How does a small protein hold on to a surface that is part grease and part charge? The site we considered, on the bacterial enzyme dTDP-4-dehydrorhamnose 3,5-epimerase, mixes aromatic and aliphatic side chains with lysines, arginine, aspartates and exposed backbone. A binder has to cover the nonpolar parts without leaving the polar groups short of partners. Every structure and binding outcome here came from a prediction model, not from an experiment.

The target's sequence was: MASVPQGSREHRTVTHVDDRGTVTELFDTRWNWHPDPVCFAYTYTIRQGRAKGWGLHKLHEDRYFLLDGRMEIVCYDVRPDSPTCGQISKIVLSPENPRIVNIPAFVWHVNINIGSGDVRVINFPTQPYDHTNPDKYRLPLDTDLIPYRLDPLIGW

We began with this 67-residue minibinder: MKRNIVEVIKKRLRDFEEVLKFLPSSKGRIILDIVDENGELDDLPKDELEEKLSKEYGVDIEIVKIR

Computed backbone of the complex, before any changes:
Amino acid sequence: MASVPQGSREHRTVTHVDDRGTVTELFDTRWNWHPDPVCFAYTYTIRQGRAKGWGLHKLHEDRYFLLDGRMEIVCYDVRPDSPTCGQISKIVLSPENPRIVNIPAFVWHVNINIGSGDVRVINFPTQPYDHTNPDKYRLPLDTDLIPYRLDPLIGW
Amino acid sequence: MKRNIVEVIKKRLRDFEEVLKFLPSSKGRIILDIVDENGELDDLPKDELEEKLSKEYGVDIEIVKIR
């Protein structure tokens, strides 16, 4: 379907602008868009023509805000009891539609740079990173196990 | 080679198996990320280990060192 995976939510952010610059608030527990507070945060980048994924987490959700560039997130829901099980969905993050979104646990996802410059993202996952036993599982970008093919012109 | 790193790999495979059973096919290639602070993977015959584990688990396994 064209919808997001079951349990994916968003909060649209507001950027305040004046003659000195901008302020964008990224997370406030009073927004009531996600039940978990911030416990950990990091940034990542994706070069033009590249993608990060496919990835899955068993124990935590990702919560992404796009800092720069344009990114498409392709999701494949494998949760047997989910109404979106077996569905491919797409979330596009861009400067024109700034928001923070979550990717639920047990949803395969690939983050694709669809722009002409670097993608930069801040992630607020629902658990801290465990350096000794990371909660991350990967499939190759060209996997046959997910019924989705990345555009070969994206670069790999 | 130390038994510890091989047991780490096997544990990661068992953890990965849980997500593989929900995919429409079990044939394919997976990427198995292994934390190896001490460089124990560098001393293993990686290709042989991948082949052995791939036969045992029914998927093609690529072991990747992370840290």

The binder's first helix lay across the target's Leu56, Lys58, Trp108 and Tyr137. A loop then passed the target's Tyr76 and Leu145, and a strand ran alongside its Arg138, Leu139 and Pro140. A script chose the mutations, always in the binder and always on the best design so far.

The first round changed serine 26 to glycine, and computed binding stayed about level. This loop residue only grazed the target's Leu145, with or without its side chain, so there was apparently little to lose. We kept the serine.

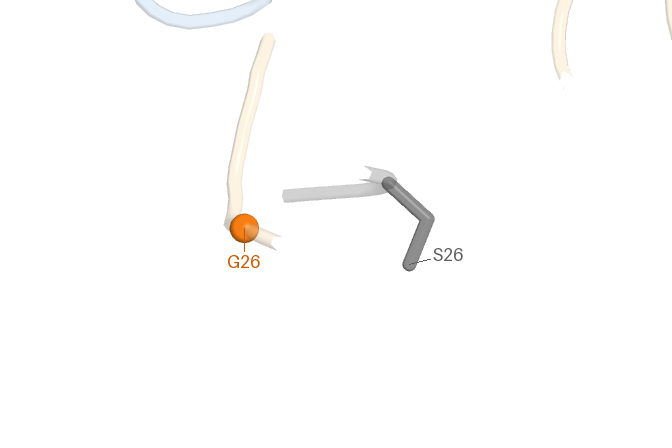
Serine 26 to glycine, with the old binder laid onto the new pose and no target residue near enough to draw; in the close-ups, old side chains are gray, new ones orange and target residues blue. The close-ups each come from a single predicted structure, whose polar contacts are dashed; the text follows the consensus of the predictions, so the two can differ.

Next came leucine 20 to tyrosine together with valine 35 to asparagine, and predicted binding was weaker. On the helix, Tyr20 packed against the target's Leu145, which the leucine had hardly reached. On the strand, Asn35 replaced valine's packing on the target's Thr132 and Pro134 with hydrogen bonding to the backbone of His131 and Thr132. The binder's Ile66 also met the target's Pro134. Hydrogen bonds to the target replace bonds to water, so the trade may have been poor, but either mutation could have been responsible. Neither was kept.

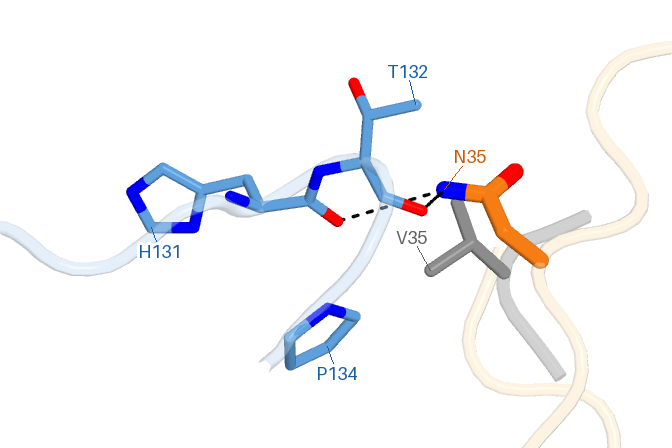
Valine 35 to asparagine, with the target's His131, Thr132 and Pro134.

Changing arginine 29 to lysine was predicted to be harmless. Both side chains rested on the target's Pro140 from the binder's strand, but only arginine formed a salt bridge with the target's Asp142. That bridge therefore seemed to be worth little, as is common for charge pairs near water. With nothing gained, arginine stayed.

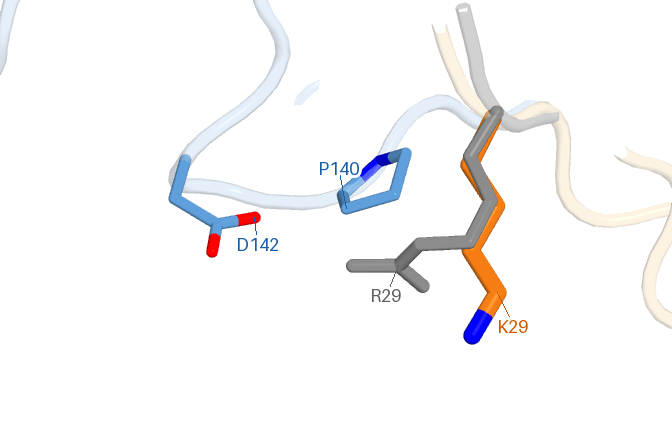
Arginine 29 to lysine, with the target's Pro140 and Asp142.

With phenylalanine 16 to glutamine, computed binding went down sharply. The phenyl ring had reached from the helix to the target's Trp108, Tyr137, Arg138 and Leu139. Glutamine kept the packing on Tyr137 alone and hydrogen-bonded to the backbone of Arg138. Meanwhile, the binder's Ile31 lost its backbone-to-backbone hydrogen bond with that same arginine. The ring presumably both filled a largely nonpolar space and helped seat the neighbouring strand, and we retained it.

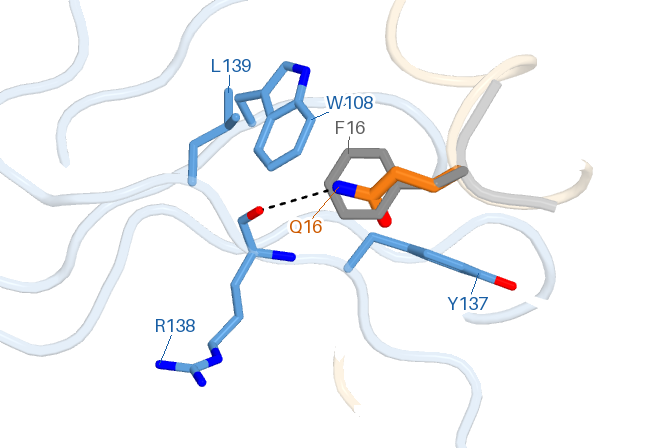
Phenylalanine 16 to glutamine, with the target's Trp108, Tyr137, Arg138 and Leu139.

The following round took valine 35 to proline, which was predicted to be helpful. Proline packed on the target's Thr132 and Pro134, just as valine had. Along the helix, the binder's Arg12 gained a hydrogen bond to the target's Asn133, its Val19 exchanged contact with Phe106 for Tyr137, and its Phe22 picked up Phe106. Proline restricts the backbone while offering a nonpolar face, so it may have settled the binder into a better position. This became the best design so far.

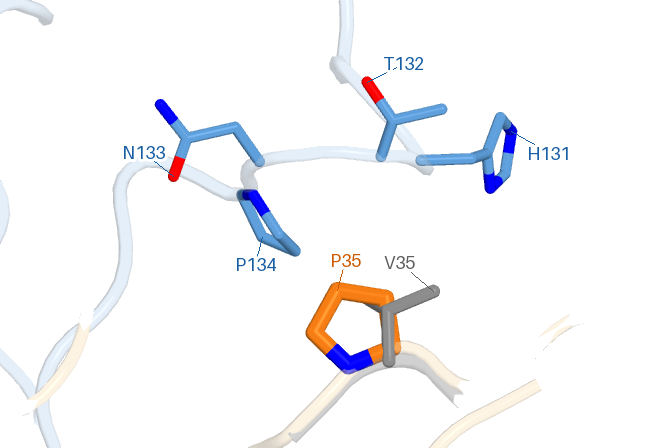
Valine 35 to proline, with the target's His131, Thr132, Asn133 and Pro134.

On that design we tried leucine 23 to methionine, and predicted binding was stronger. Just past the helix, leucine had been lying against the target's Trp108 and Leu145. Methionine kept both and also reached Tyr76. Its longer, unbranched side chain may adapt more easily to these rings, although leucine had reached Tyr76 in the starting design, so that contact alone was an incomplete explanation. Met23 was carried forward with Pro35.

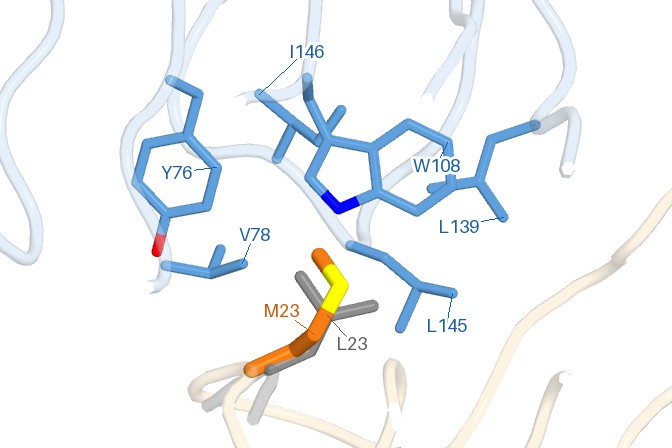
Leucine 23 to methionine, with the target's Tyr76, Val78, Trp108, Leu139, Leu145 and Ile146.

Isoleucine 30 to tyrosine, paired with proline 35 to glycine, was far inferior by the score. Ile30 had packed on the target's Leu139, whereas the bulkier tyrosine merely brushed Arg138, Leu139 and Leu145. Gly35 gave up proline's packing and only skimmed the target's His131 and Thr132. A new hydrogen bond from the binder's Arg12 to the target's Tyr137 did not make up the difference. The strand had loosened in two places at once, so we could not divide the blame, and both mutations were dropped.

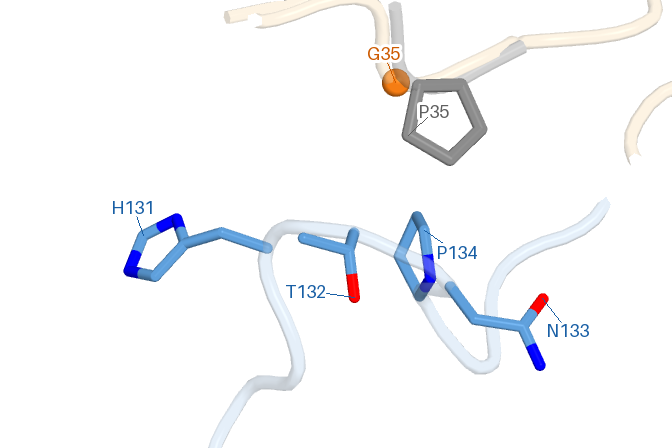
Proline 35 to glycine, with the target's His131, Thr132, Asn133 and Pro134.

Serine 26 to glycine then came up again, now alongside Met23 and Pro35, and was predicted to be neutral. As before, either residue made only glancing contact with the target's Leu145. The serine remained.

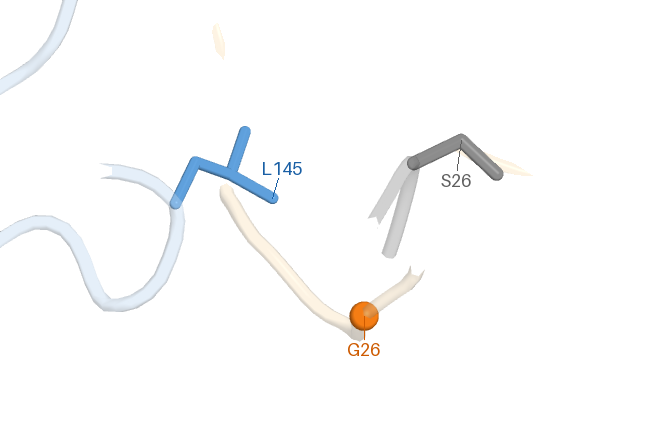
Serine 26 to glycine beside the target's Leu145, with the old binder laid onto the new pose.

When we changed phenylalanine 16 to isoleucine, computed binding went down. Isoleucine was nonpolar, yet of the ring's partners on the target it held only Tyr137, and the backbone bond between the binder's Ile31 and the target's Arg138 disappeared again. The helix found other contacts, including a hydrogen bond from its Lys11 to the target's Asn133 and a salt bridge from its Asp15 to Lys58, but these did not compensate. Hydrophobicity without the ring's reach appeared insufficient, and Phe16 stayed.

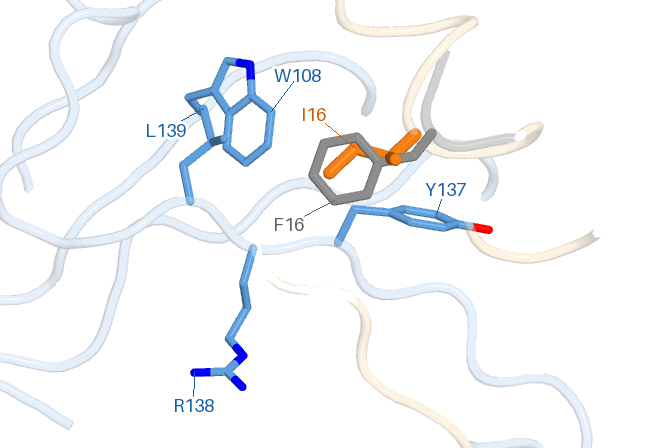
Phenylalanine 16 to isoleucine, with the target's Trp108, Tyr137, Arg138 and Leu139.

Aspartate 15 to glutamate, combined with methionine 23 to leucine, was expected to hurt. Glu15, on the helix, preserved the backbone hydrogen bond to the target's Lys58 and the packing on Tyr137. Leu23 met the same target residues as methionine: Tyr76, Trp108 and Leu145. The contacts thus offered no explanation. The result agreed with the earlier preference for methionine, though glutamate may have contributed, and we took neither mutation.

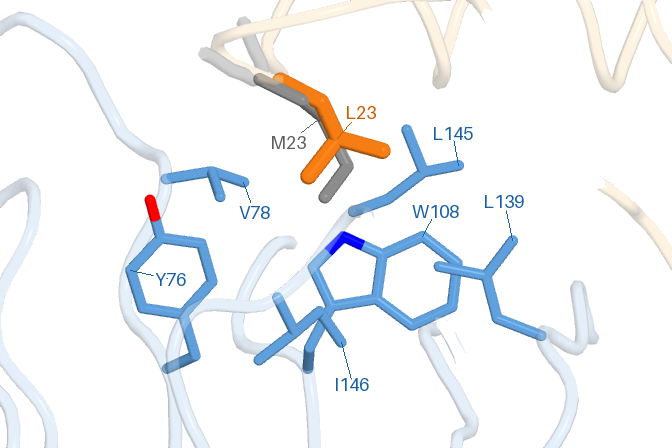
Methionine 23 to leucine, with the target's Tyr76, Val78, Trp108, Leu139, Leu145 and Ile146.

For phenylalanine 16 to leucine, predicted binding was much weaker. Leucine lost the ring's packing and scarcely touched even the target's Tyr137. The binder's Asp15 gained a salt bridge to the target's Lys58 and a hydrogen bond to Tyr137, but lost its backbone bond to Lys58, and the binder's Ile31 again let go of Arg138. Leucine often passes as a conservative substitute for phenylalanine, but here it seemed unable to span the space a flat ring had covered. We discarded it.

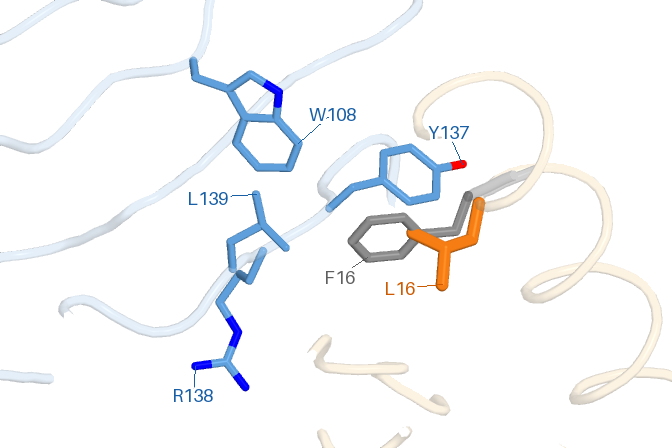
Phenylalanine 16 to leucine, with the target's Trp108, Tyr137, Arg138 and Leu139.

Another round joined phenylalanine 16 to asparagine with proline 24 to isoleucine, and the pair was predicted to be very harmful. The model could not place the binder with any confidence, so there were no new contacts to interpret. Since the loop's Pro24 had only brushed the target's Tyr76 and Leu145, losing the ring was the natural suspect, but a change in loop shape could also have mattered. Both were set aside.

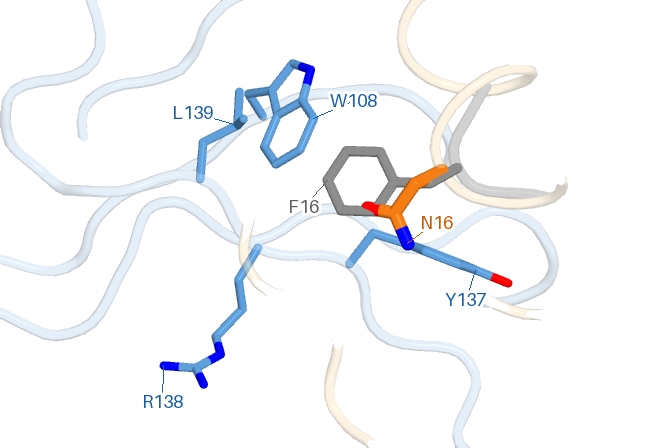
Phenylalanine 16 to asparagine, with the target's Trp108, Tyr137, Arg138 and Leu139.

Aspartate 33 to leucine left computed binding essentially unchanged. This strand position exchanged a salt bridge with the target's Arg138 for packing on Lys136 and Arg138, and the binder's Arg67 gained a backbone hydrogen bond to the target's His131. Lysine and arginine carry hydrocarbon stems beneath their charges, which may be why either chemistry served. We stayed with aspartate.

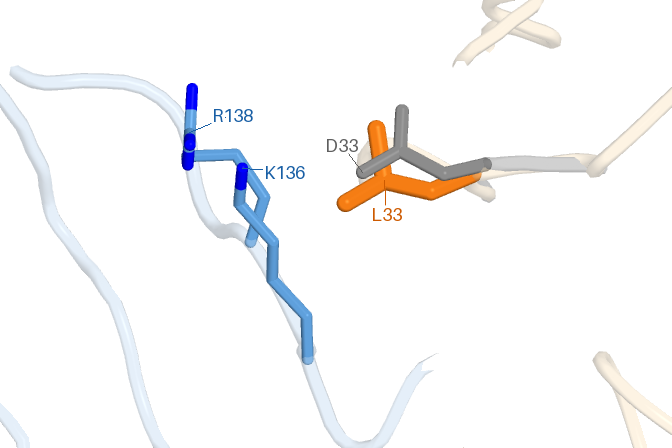
Aspartate 33 to leucine, with the target's Lys136 and Arg138.

We then made phenylalanine 22 to leucine and serine 25 to asparagine, and the result was superior by the score. At the end of the helix, Leu22 covered the same target residues as the ring had: Val78, Pro80 and Phe106. In the loop, where serine had barely reached the target's Leu145, Asn25 packed against it and hydrogen-bonded to the backbone of Asp144. The longer amide offered a plausible source of the gain, but neither mutation was tested alone. Both entered the best design so far.

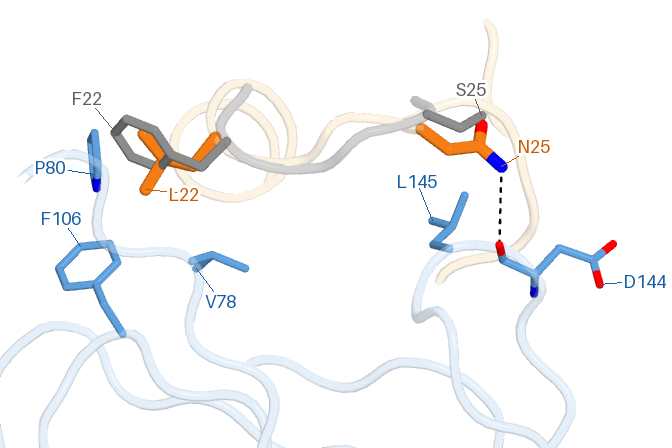
Phenylalanine 22 to leucine and serine 25 to asparagine, with the target's Val78, Pro80, Phe106, Asp144 and Leu145.

With aspartate 15 to glutamate and phenylalanine 16 to tyrosine, computed binding went down. Glu15 kept its contacts and added a hydrogen bond to the target's Tyr137. Tyr16 packed on Tyr137 and hydrogen-bonded to the backbone of Arg138, but no longer packed on Trp108 or Leu139, while the binder's Arg12 lost its bond to the target's Asn133. The hydroxyl may have pulled the ring from its nonpolar seat, although the glutamate prevented a firm assignment. Neither was adopted.

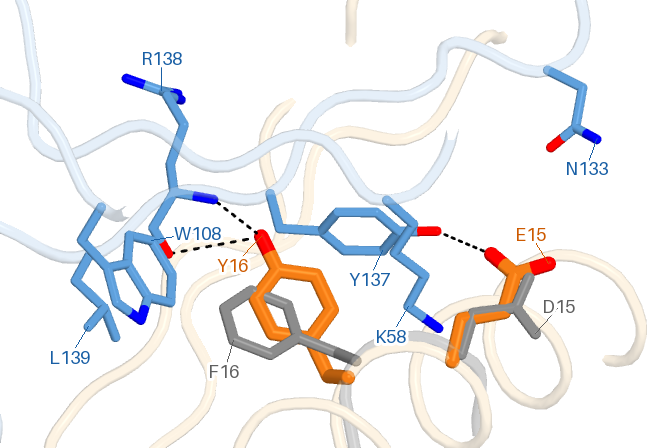
Phenylalanine 16 to tyrosine and aspartate 15 to glutamate, with the target's Lys58, Trp108, Asn133, Tyr137, Arg138 and Leu139.

Proline 24 to leucine was expected to hurt. Proline had only grazed the target's Tyr76, and leucine made no lasting contact with the target. So small a loss hardly explained the outcome; perhaps proline's rigidity shaped the loop that presents the binder's Met23 and Asn25. We kept the proline.

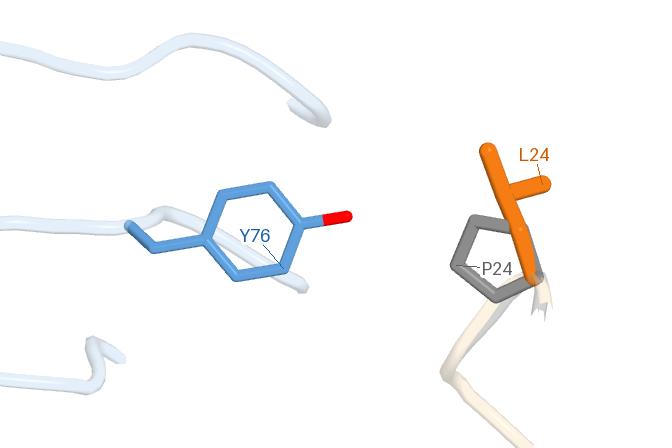
Proline 24 to leucine, with the target's Tyr76.

The best design overall therefore carried phenylalanine 22 to leucine, leucine 23 to methionine, serine 25 to asparagine and valine 35 to proline. Its predicted binding was far stronger than that of the starting design, and its interface was modelled with confidence.

Its sequence was: MKRNIVEVIKKRLRDFEEVLKLMPNSKGRIILDIPDENGELDDLPKDELEEKLSKEYGVDIEIVKIR

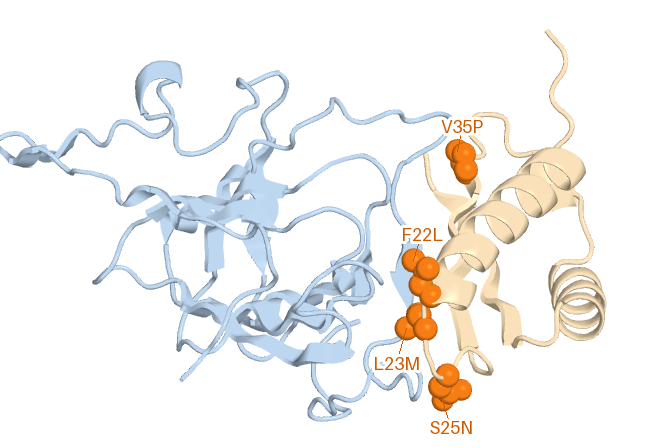
The whole final complex, with the target in pale blue, the binder in pale orange and the side chains that differ from the start as orange spheres.

So what did this target want? Above all, the predictions favored phenylalanine at binder position 16, against the target's Trp108, Tyr137, Arg138 and Leu139, with the binder's Ile31 bonded to the backbone of Arg138. Around that core they favored flexible, nonpolar methionine at 23, proline at 24 and 35, and the combination of leucine at 22 with asparagine at 25. The binder's Arg12, Asp15, Glu18, Val19 and Ile30 also lined the final interface, though none was varied alone. Positions 26, 29 and 33 tolerated the replacements tried, even at the cost of a salt bridge at 29 or 33.

The predictions argued against aliphatic or polar replacements for Phe16 and against leucine at 24. More tentatively, because these came only in pairs, they disfavored glutamate at 15, tyrosine at 16, 20 or 30, and glycine or asparagine at 35. In these models, extra hydrogen bonds did not rescue a design that had given up its close nonpolar fit.